Substitutions in a minibinder against a Parcubacteria DUF4258 domain-containing protein

Target sequence: MSIIFTIHAKKRMIERGISRNDVEKCITNPSRIFVESEKMRYFQKSFSDDTLEVVAETRGRHYIIITAYFL

Starting binder sequence: GDEEDELEEEEESAADLRALIAMYRGIMQFLDETLAERLRGLSGARKRAVLERKREKFRRRLHAYPPEHRAIVEAYYKAASERMEALAR

Here is the predicted structure of the unmutated complex.
């Protein structure tokens, strides 16, 4: 699956100091995944001092990144 | 252009609100599973330092949310702070 960032997600990431690399690490090697529905996935990754959650929608062969935030 | 941005923002606003609701679940899960384990075995002073550090992160992060979502996020952070106090006892 490939990862696609929406304009909205990029805005939120900039506001929150989250890099594309952070999101890619979270998606590819998560600490935990919560599956809300067939289309919606919530990926969590614990870094040294923070835990990132990434909200993604599956669409075909892509994860569309909706938003991301630190917990 | 501008129309595309407005449409995209409207569609993602609903998804963003759903994500805010799920954020509460994520925070509470993190506190109960990860933070609680980290606190186990720490002195009272070290537990306090961990909590104070987390509260400061909450305060700084609140300003990264748009005004229309801040009340909800602030309520989440207040509930999280109370949960952390309970976990530290």
């Amino acid at each position: 699956m490939s990862i696609i960032f929406t304009i909205h997600a990029k805005k939120r990431m900039i506001e929150r100091g989250i890099s594309r690399n952070d999101v890619e690490k979270c998606i590819t090697n998560p600490s935990r995944i919560f599956v809300e529905s067939e289309k919606m996935r919530y990926f969590q990754k614990s870094f040294s001092d923070d835990t990132l959650e990434v909200v993604a929608e599956t669409r075909g062969r892509h994860y569309i990144i909706i938003t991301a935030y630190f917990l | 252009g501008d129309e595309e941005d407005e449409l995209e923002e409207e569609e993602e606003s609903a998804a963003d609100l759903r994500a805010l609701i799920a954020m509460y679940r994520g925070i509470m899960q993190f506190l109960d599973e990860t933070l609680a384990e980290r606190l186990r075995g720490l002195s009272g002073a070290r537990k306090r330092a961990v909590l104070e550090r987390k509260r400061e992160k909450f305060r700084r992060r609140l300003h990264a949310y748009p005004p229309e979502h801040r009340a909800i996020v602030e309520a989440y952070y207040k509930a999280a702070s109370e949960r952390m106090e309970a976990l530290a006892r």

All structures and outcomes here are computed, not measured, and real binding may differ.

The first candidate is Leu7Phe/Gln29Arg. Binder Leu7 has no steady target contact, while Gln29 rests against target Arg32 and hydrogen-bonds to target Gln44. The pair ranks better and becomes the running best. The binder shifts, and Arg29 lies against target Phe34 and Tyr42, aromatic rings that may suit its flat guanidinium group. Phe7 makes no steady contact, but its contribution cannot be separated.

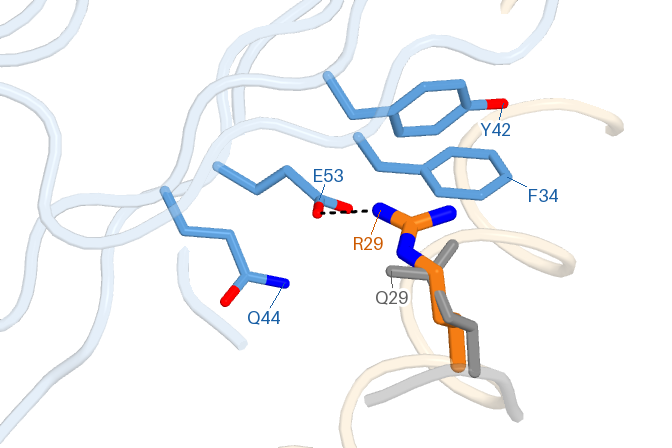
Gln29Arg near target Phe34, Tyr42 and Gln44, with the old side chain gray, the new one orange and target residues blue. Each close-up shows one of several predicted models, with close polar atoms joined by dashes; only those that persist from model to model count as bonds in the text.

Next comes Ala22Gln/Ala64Val. Binder Ala22 sits against target Tyr42 and Val55, and Ala64 grazes target Glu15. Predicted affinity is essentially unchanged, so neither is kept. Gln22 hydrogen-bonds to Tyr42 and Val64 reaches target Arg16, but binder Arg18 loses its salt bridge to target Glu57, perhaps cancelling the gains.

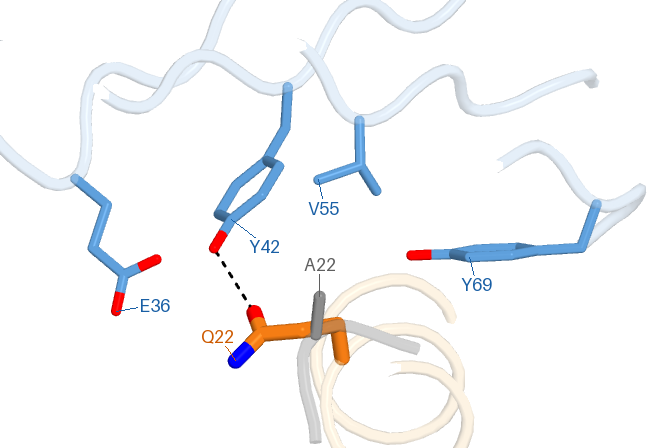
Ala22Gln near target Tyr42, Val55 and Tyr69.

In Ala19Lys/Arg61Glu, the original binder Ala19 touches target His8 and Thr67. Arg61 pairs with target Asp50, leans on Phe70 and hydrogen-bonds to the Leu71 backbone. The calculation strongly disfavors the candidate. No reliable placement emerges, so the cause is uncertain; a long cation may fit poorly at position 19.

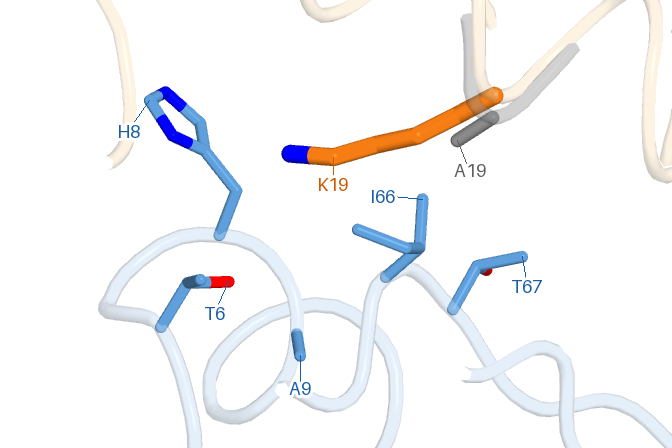
Ala19Lys near target His8, Ile66 and Thr67.

Thr34Val/Tyr76Ile replaces a binder threonine that hydrogen-bonds to target Arg32 and Gln44, and a tyrosine with no steady target contact. Predicted affinity increases, making this the running best. Val34 lies against Arg32, while Ile76 stays off the interface. Nonpolar contact with the arginine's stem may help, or either substitution may improve the binder's own packing.

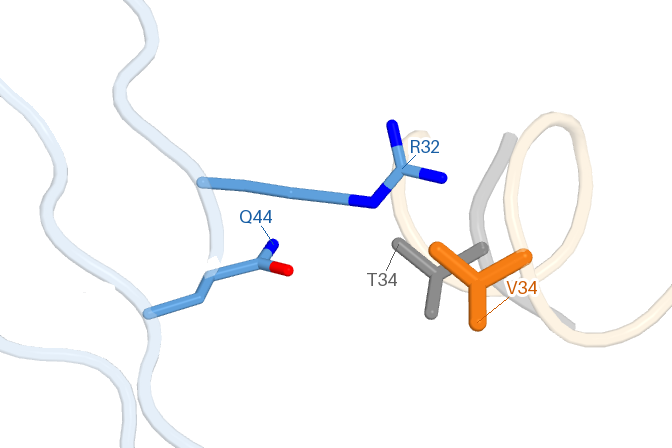
Thr34Val near target Arg32 and Gln44.

Arg18Gln/Lys54Glu alters the binder's salt bridge to target Glu57 and its hydrogen bond to the target Leu71 backbone. It ranks far worse and is dropped. Neither new residue holds a contact. Leu71 ends the target sequence, so a terminal carboxylate there would plausibly attract lysine and repel glutamate.

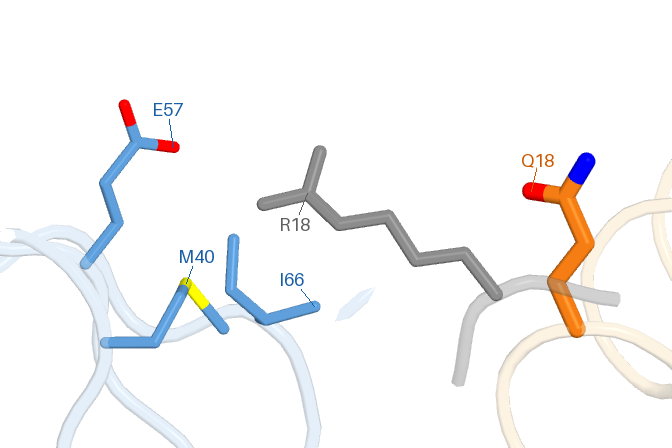
Arg18Gln near target Met40, Glu57 and Ile66.

Ala19Asn/Arg61Asp revisits binder Ala19, resting on target Thr67, and Arg61, which contacts target Asp50, Phe70 and Leu71. The combination is computed to be favorable and becomes the running best. Asn19 hydrogen-bonds to Thr67 and the target Ile66 backbone, as suits a short amide beside a strand. Asp61 forms a salt bridge with target Arg16. Either could drive the gain; the earlier Glu61 offered the same charge, but was longer and came with Lys19.

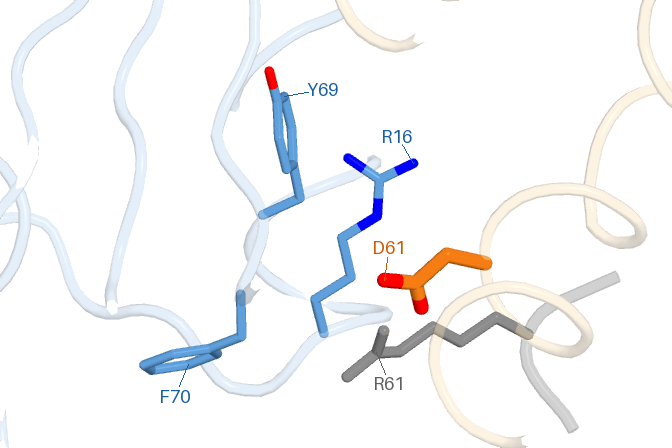
Arg61Asp near target Arg16, Tyr69 and Phe70.

Asp2Ser/Glu4Ala changes two acidic residues near the binder's N-terminus, neither in steady contact with the target. Predicted affinity decreases sharply, and the pair is discarded. The new residues also stay clear, yet the binder moves and its Arg18 loses target Glu57 and Ile66. Local contacts do not explain this.

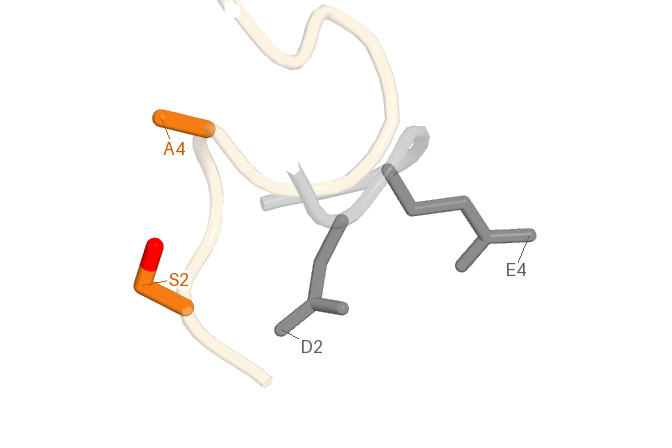
Asp2Ser and Glu4Ala, with no target residue near enough to draw.

For Glu3Ile/Lys54Gln, binder Glu3 starts without a steady partner and Lys54 bonds to the target Leu71 backbone. The candidate ranks far below the running best. Ile3 reaches target Ile3 and Phe5, but Gln54 only brushes Leu71, and binder Asn19 loses its hydrogen bonds as the complex rearranges. The new hydrophobic contact apparently cannot repay these polar losses.

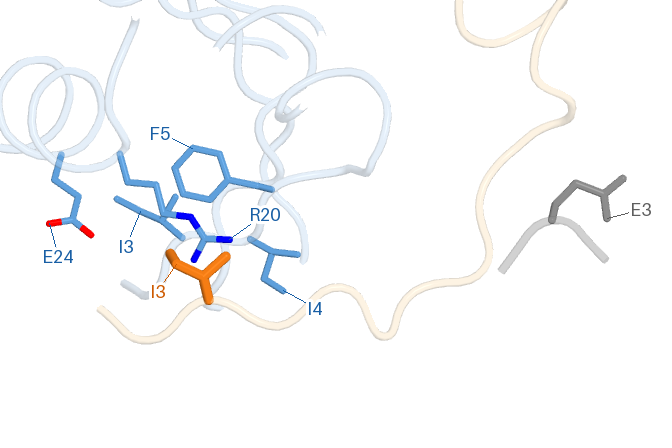
Glu3Ile near target Ile3, Ile4 and Phe5.

Asp2Ser/Ala22Leu involves the non-contacting binder Asp2 and Ala22, which touches target Val55 and bonds through its backbone to target Tyr42. The ranking barely moves, and the running best stands. Ser2 remains free, while Leu22 keeps the bond and adds packing against Tyr42. Position 22 seems to tolerate larger residues, and the earlier drop with Ser2 may owe more to Glu4Ala.

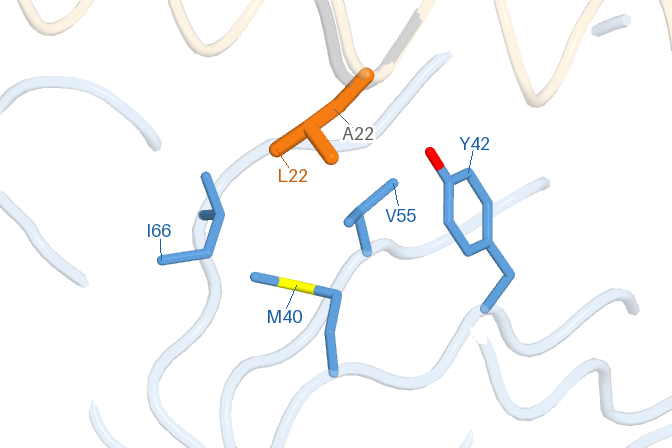
Ala22Leu near target Met40, Tyr42 and Val55.

Asn19Ala/Asp61Asn replaces the binder residues bonded to target Ile66 and Thr67 and paired with target Arg16. It is predicted to destabilize the complex greatly and is set aside. Ala19 merely rests on Thr67, and neutral Asn61 leaves Arg16, just grazing target Phe70. Losing both polar anchors is the likely cost.

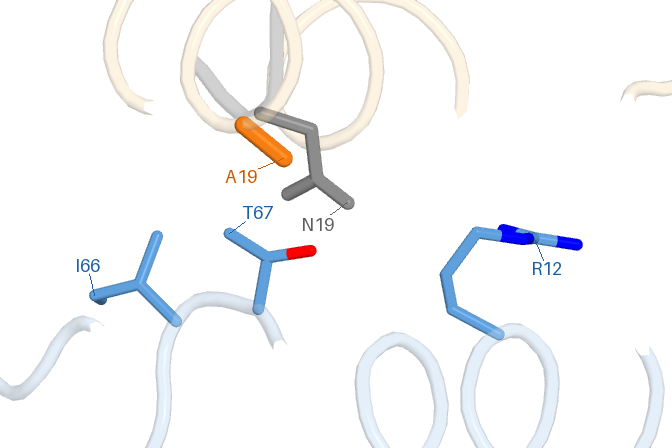
Asn19Ala near target Arg12, Ile66 and Thr67.

Asn19Arg/Phe30Met changes the same binder asparagine, along with a phenylalanine lying against target Leu71. This candidate ranks much worse and is not kept. Met30 still meets Leu71, but Arg19 touches target Thr67 without asparagine's hydrogen bonds. As with Lys19, a long cation may be ill-suited here, though Met30 could contribute.

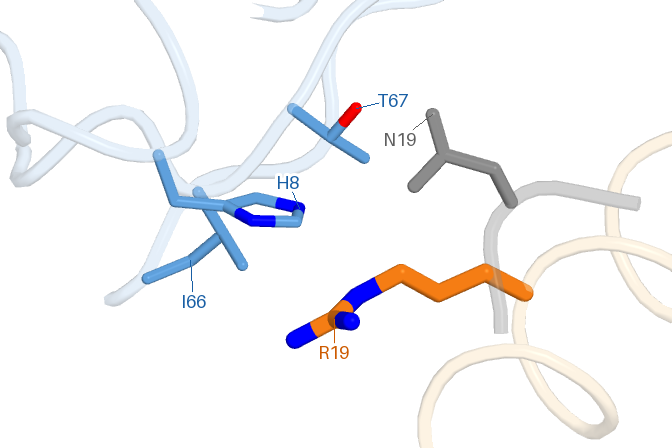
Asn19Arg near target His8, Ile66 and Thr67.

In Ala15Ser/Arg29Lys, the outgoing binder Ala15 sits against target His8, and Arg29 now contacts target Phe34 and forms a salt bridge with Glu36. The pair is strongly disfavored and left behind. The binder shifts, with Ser15 scarcely reaching His8 and Lys29 scarcely reaching Phe34. Lysine keeps the charge but loses the bridge, suggesting that arginine's shape matters too.

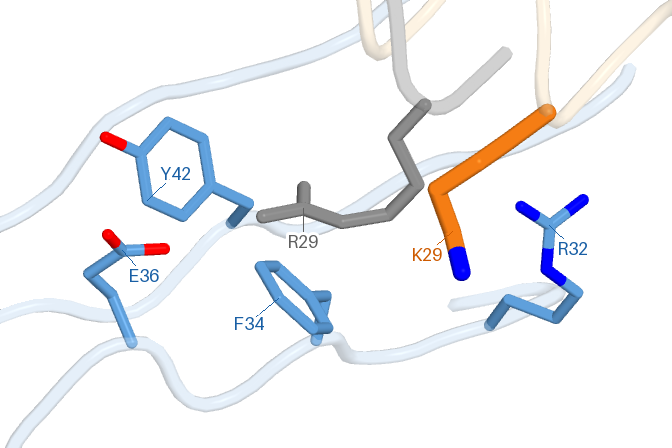
Arg29Lys near target Arg32, Phe34, Glu36 and Tyr42.

Asp16Glu/Lys54Tyr substitutes binder Asp16, paired with target Arg12, and Lys54, bonded to the target Leu71 backbone. Predicted affinity falls steeply, so the running best holds. Glu16 preserves the salt bridge, whereas Tyr54 lies on Leu71 without the hydrogen bond. Every replacement of Lys54 so far loses that bond, making it the likelier cause.

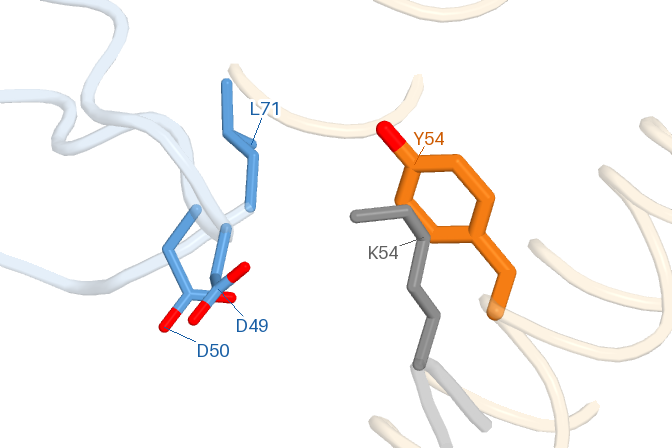
Lys54Tyr near target Asp49, Asp50 and Leu71.

Glu12Lys/Arg29Tyr affects binder Glu12, which touches target His8 and pairs with Lys11, and Arg29, beside target Phe34 and Glu36. The result is computed to be highly unfavorable and is dropped. In a shifted pose, Lys12 has no steady partner and Tyr29 turns to target Arg32. Both salt bridges disappear, and Lys12 is probably repelled by the target's basic helix.

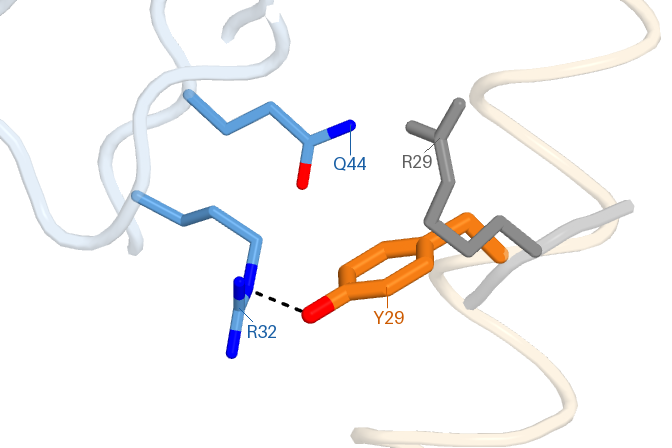
Arg29Tyr near target Arg32 and Gln44.

With Gly26Lys/Arg38Thr, the residues replaced are binder Gly26, lightly touching target Tyr42, Glu53, Tyr69 and Leu71, and Arg38, hydrogen-bonded to target Ser46 and Thr51. The candidate ranks far lower and is discarded. The complex cannot be modelled with confidence. Lysine may crowd the space over the target's sheet, and threonine is probably too short to replace arginine's bonds.

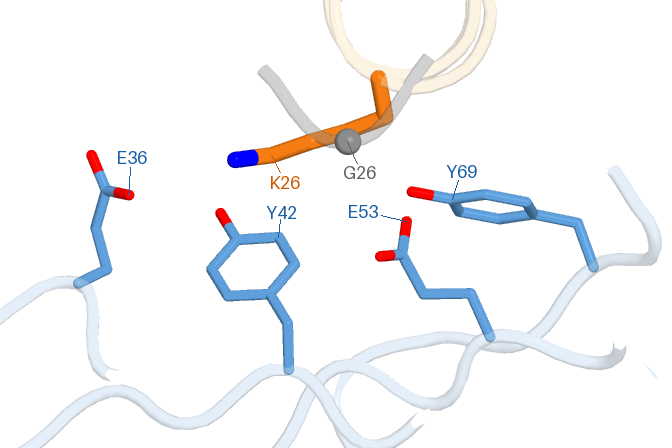
Gly26Lys near target Tyr42, Glu53 and Tyr69.

Asn19Ala/Ala64Leu changes binder Asn19, bonded to target Ile66 and Thr67, and Ala64, which skims target Arg12 and Glu15. Predicted affinity decreases, and neither is retained. Leu64 reaches target Arg16, as Val64 did, while Ala19 only rests on Thr67. The added packing seems not to replace the lost hydrogen bonds.

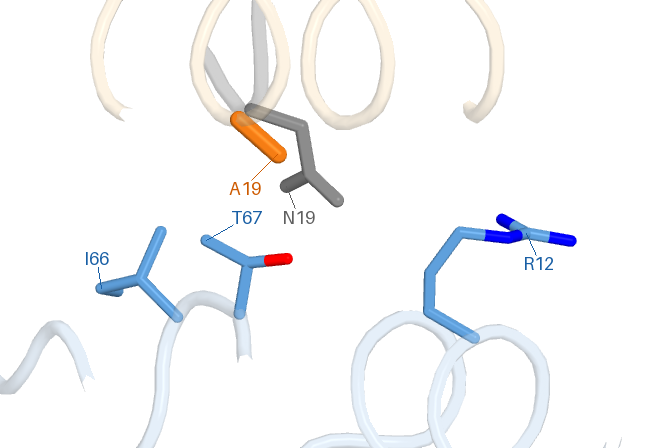
Asn19Ala near target Arg12, Ile66 and Thr67.

Asn19Ala/Val34Thr takes the same binder asparagine together with Val34, now in only slight contact with target Arg32. The calculation disfavors it heavily, leaving the running best in place. Thr34 regains a hydrogen bond to Arg32, but Ala19 again makes none. All the returns to Ala19 rank worse, pointing to the asparagine's value, although each includes a second substitution.

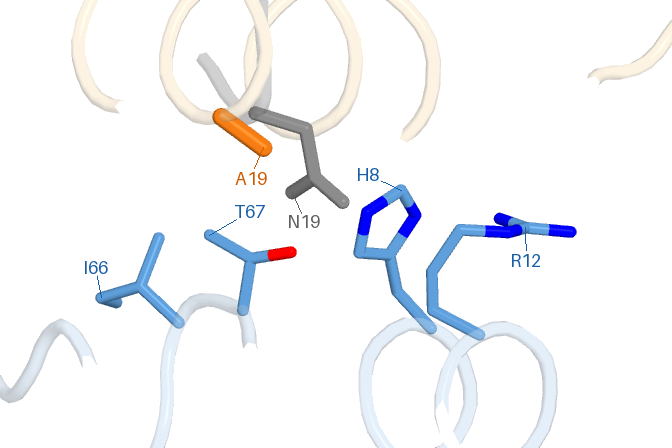
Asn19Ala near target His8, Arg12, Ile66 and Thr67.

The best design overall carries Leu7Phe/Ala19Asn/Gln29Arg/Thr34Val/Arg61Asp/Tyr76Ile. It ranks far better than the start, and its interface is predicted with confidence.

Final binder sequence: GDEEDEFEEEEESAADLRNLIAMYRGIMRFLDEVLAERLRGLSGARKRAVLERKREKFRRDLHAYPPEHRAIVEAIYKAASERMEALAR

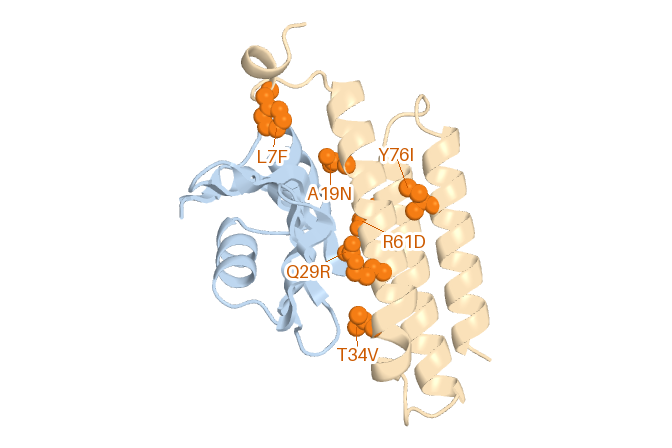
The final complex, with the target pale blue, the binder pale orange and side chains that differ from the start as orange spheres.

The predictions favor a binder that matches the target's charged patches, though paired substitutions leave individual contributions uncertain. Facing the target's basic helix, they favor acids at binder positions 12, 16 and 61, paired with Lys11, Arg12 and Arg16, and alanine at 15 against His8. Across the target's sheet, they favor a short amide at 19 for Ile66 and Thr67, and arginines at 18 for Glu57, at 29 for Phe34 and Glu36, and at 38 for Ser46 and Thr51. At the target's C-terminus, binder Lys54 bonds to the Leu71 backbone, Phe30 and Phe58 cover that leucine, and Lys57 pairs with target Asp50. Binder Phe7 ends up against target Arg59 and Ile64, and valine appears preferable to threonine at binder position 34.

Extra bulk at binder positions 22 and 64 brings no predicted gain. The calculations argue against long cations at 19, a positive charge at 12, and replacing Arg29 or Lys54. More tentatively, they favor leaving Gly26 small and keeping Glu4, even though the latter makes no steady contact with the target.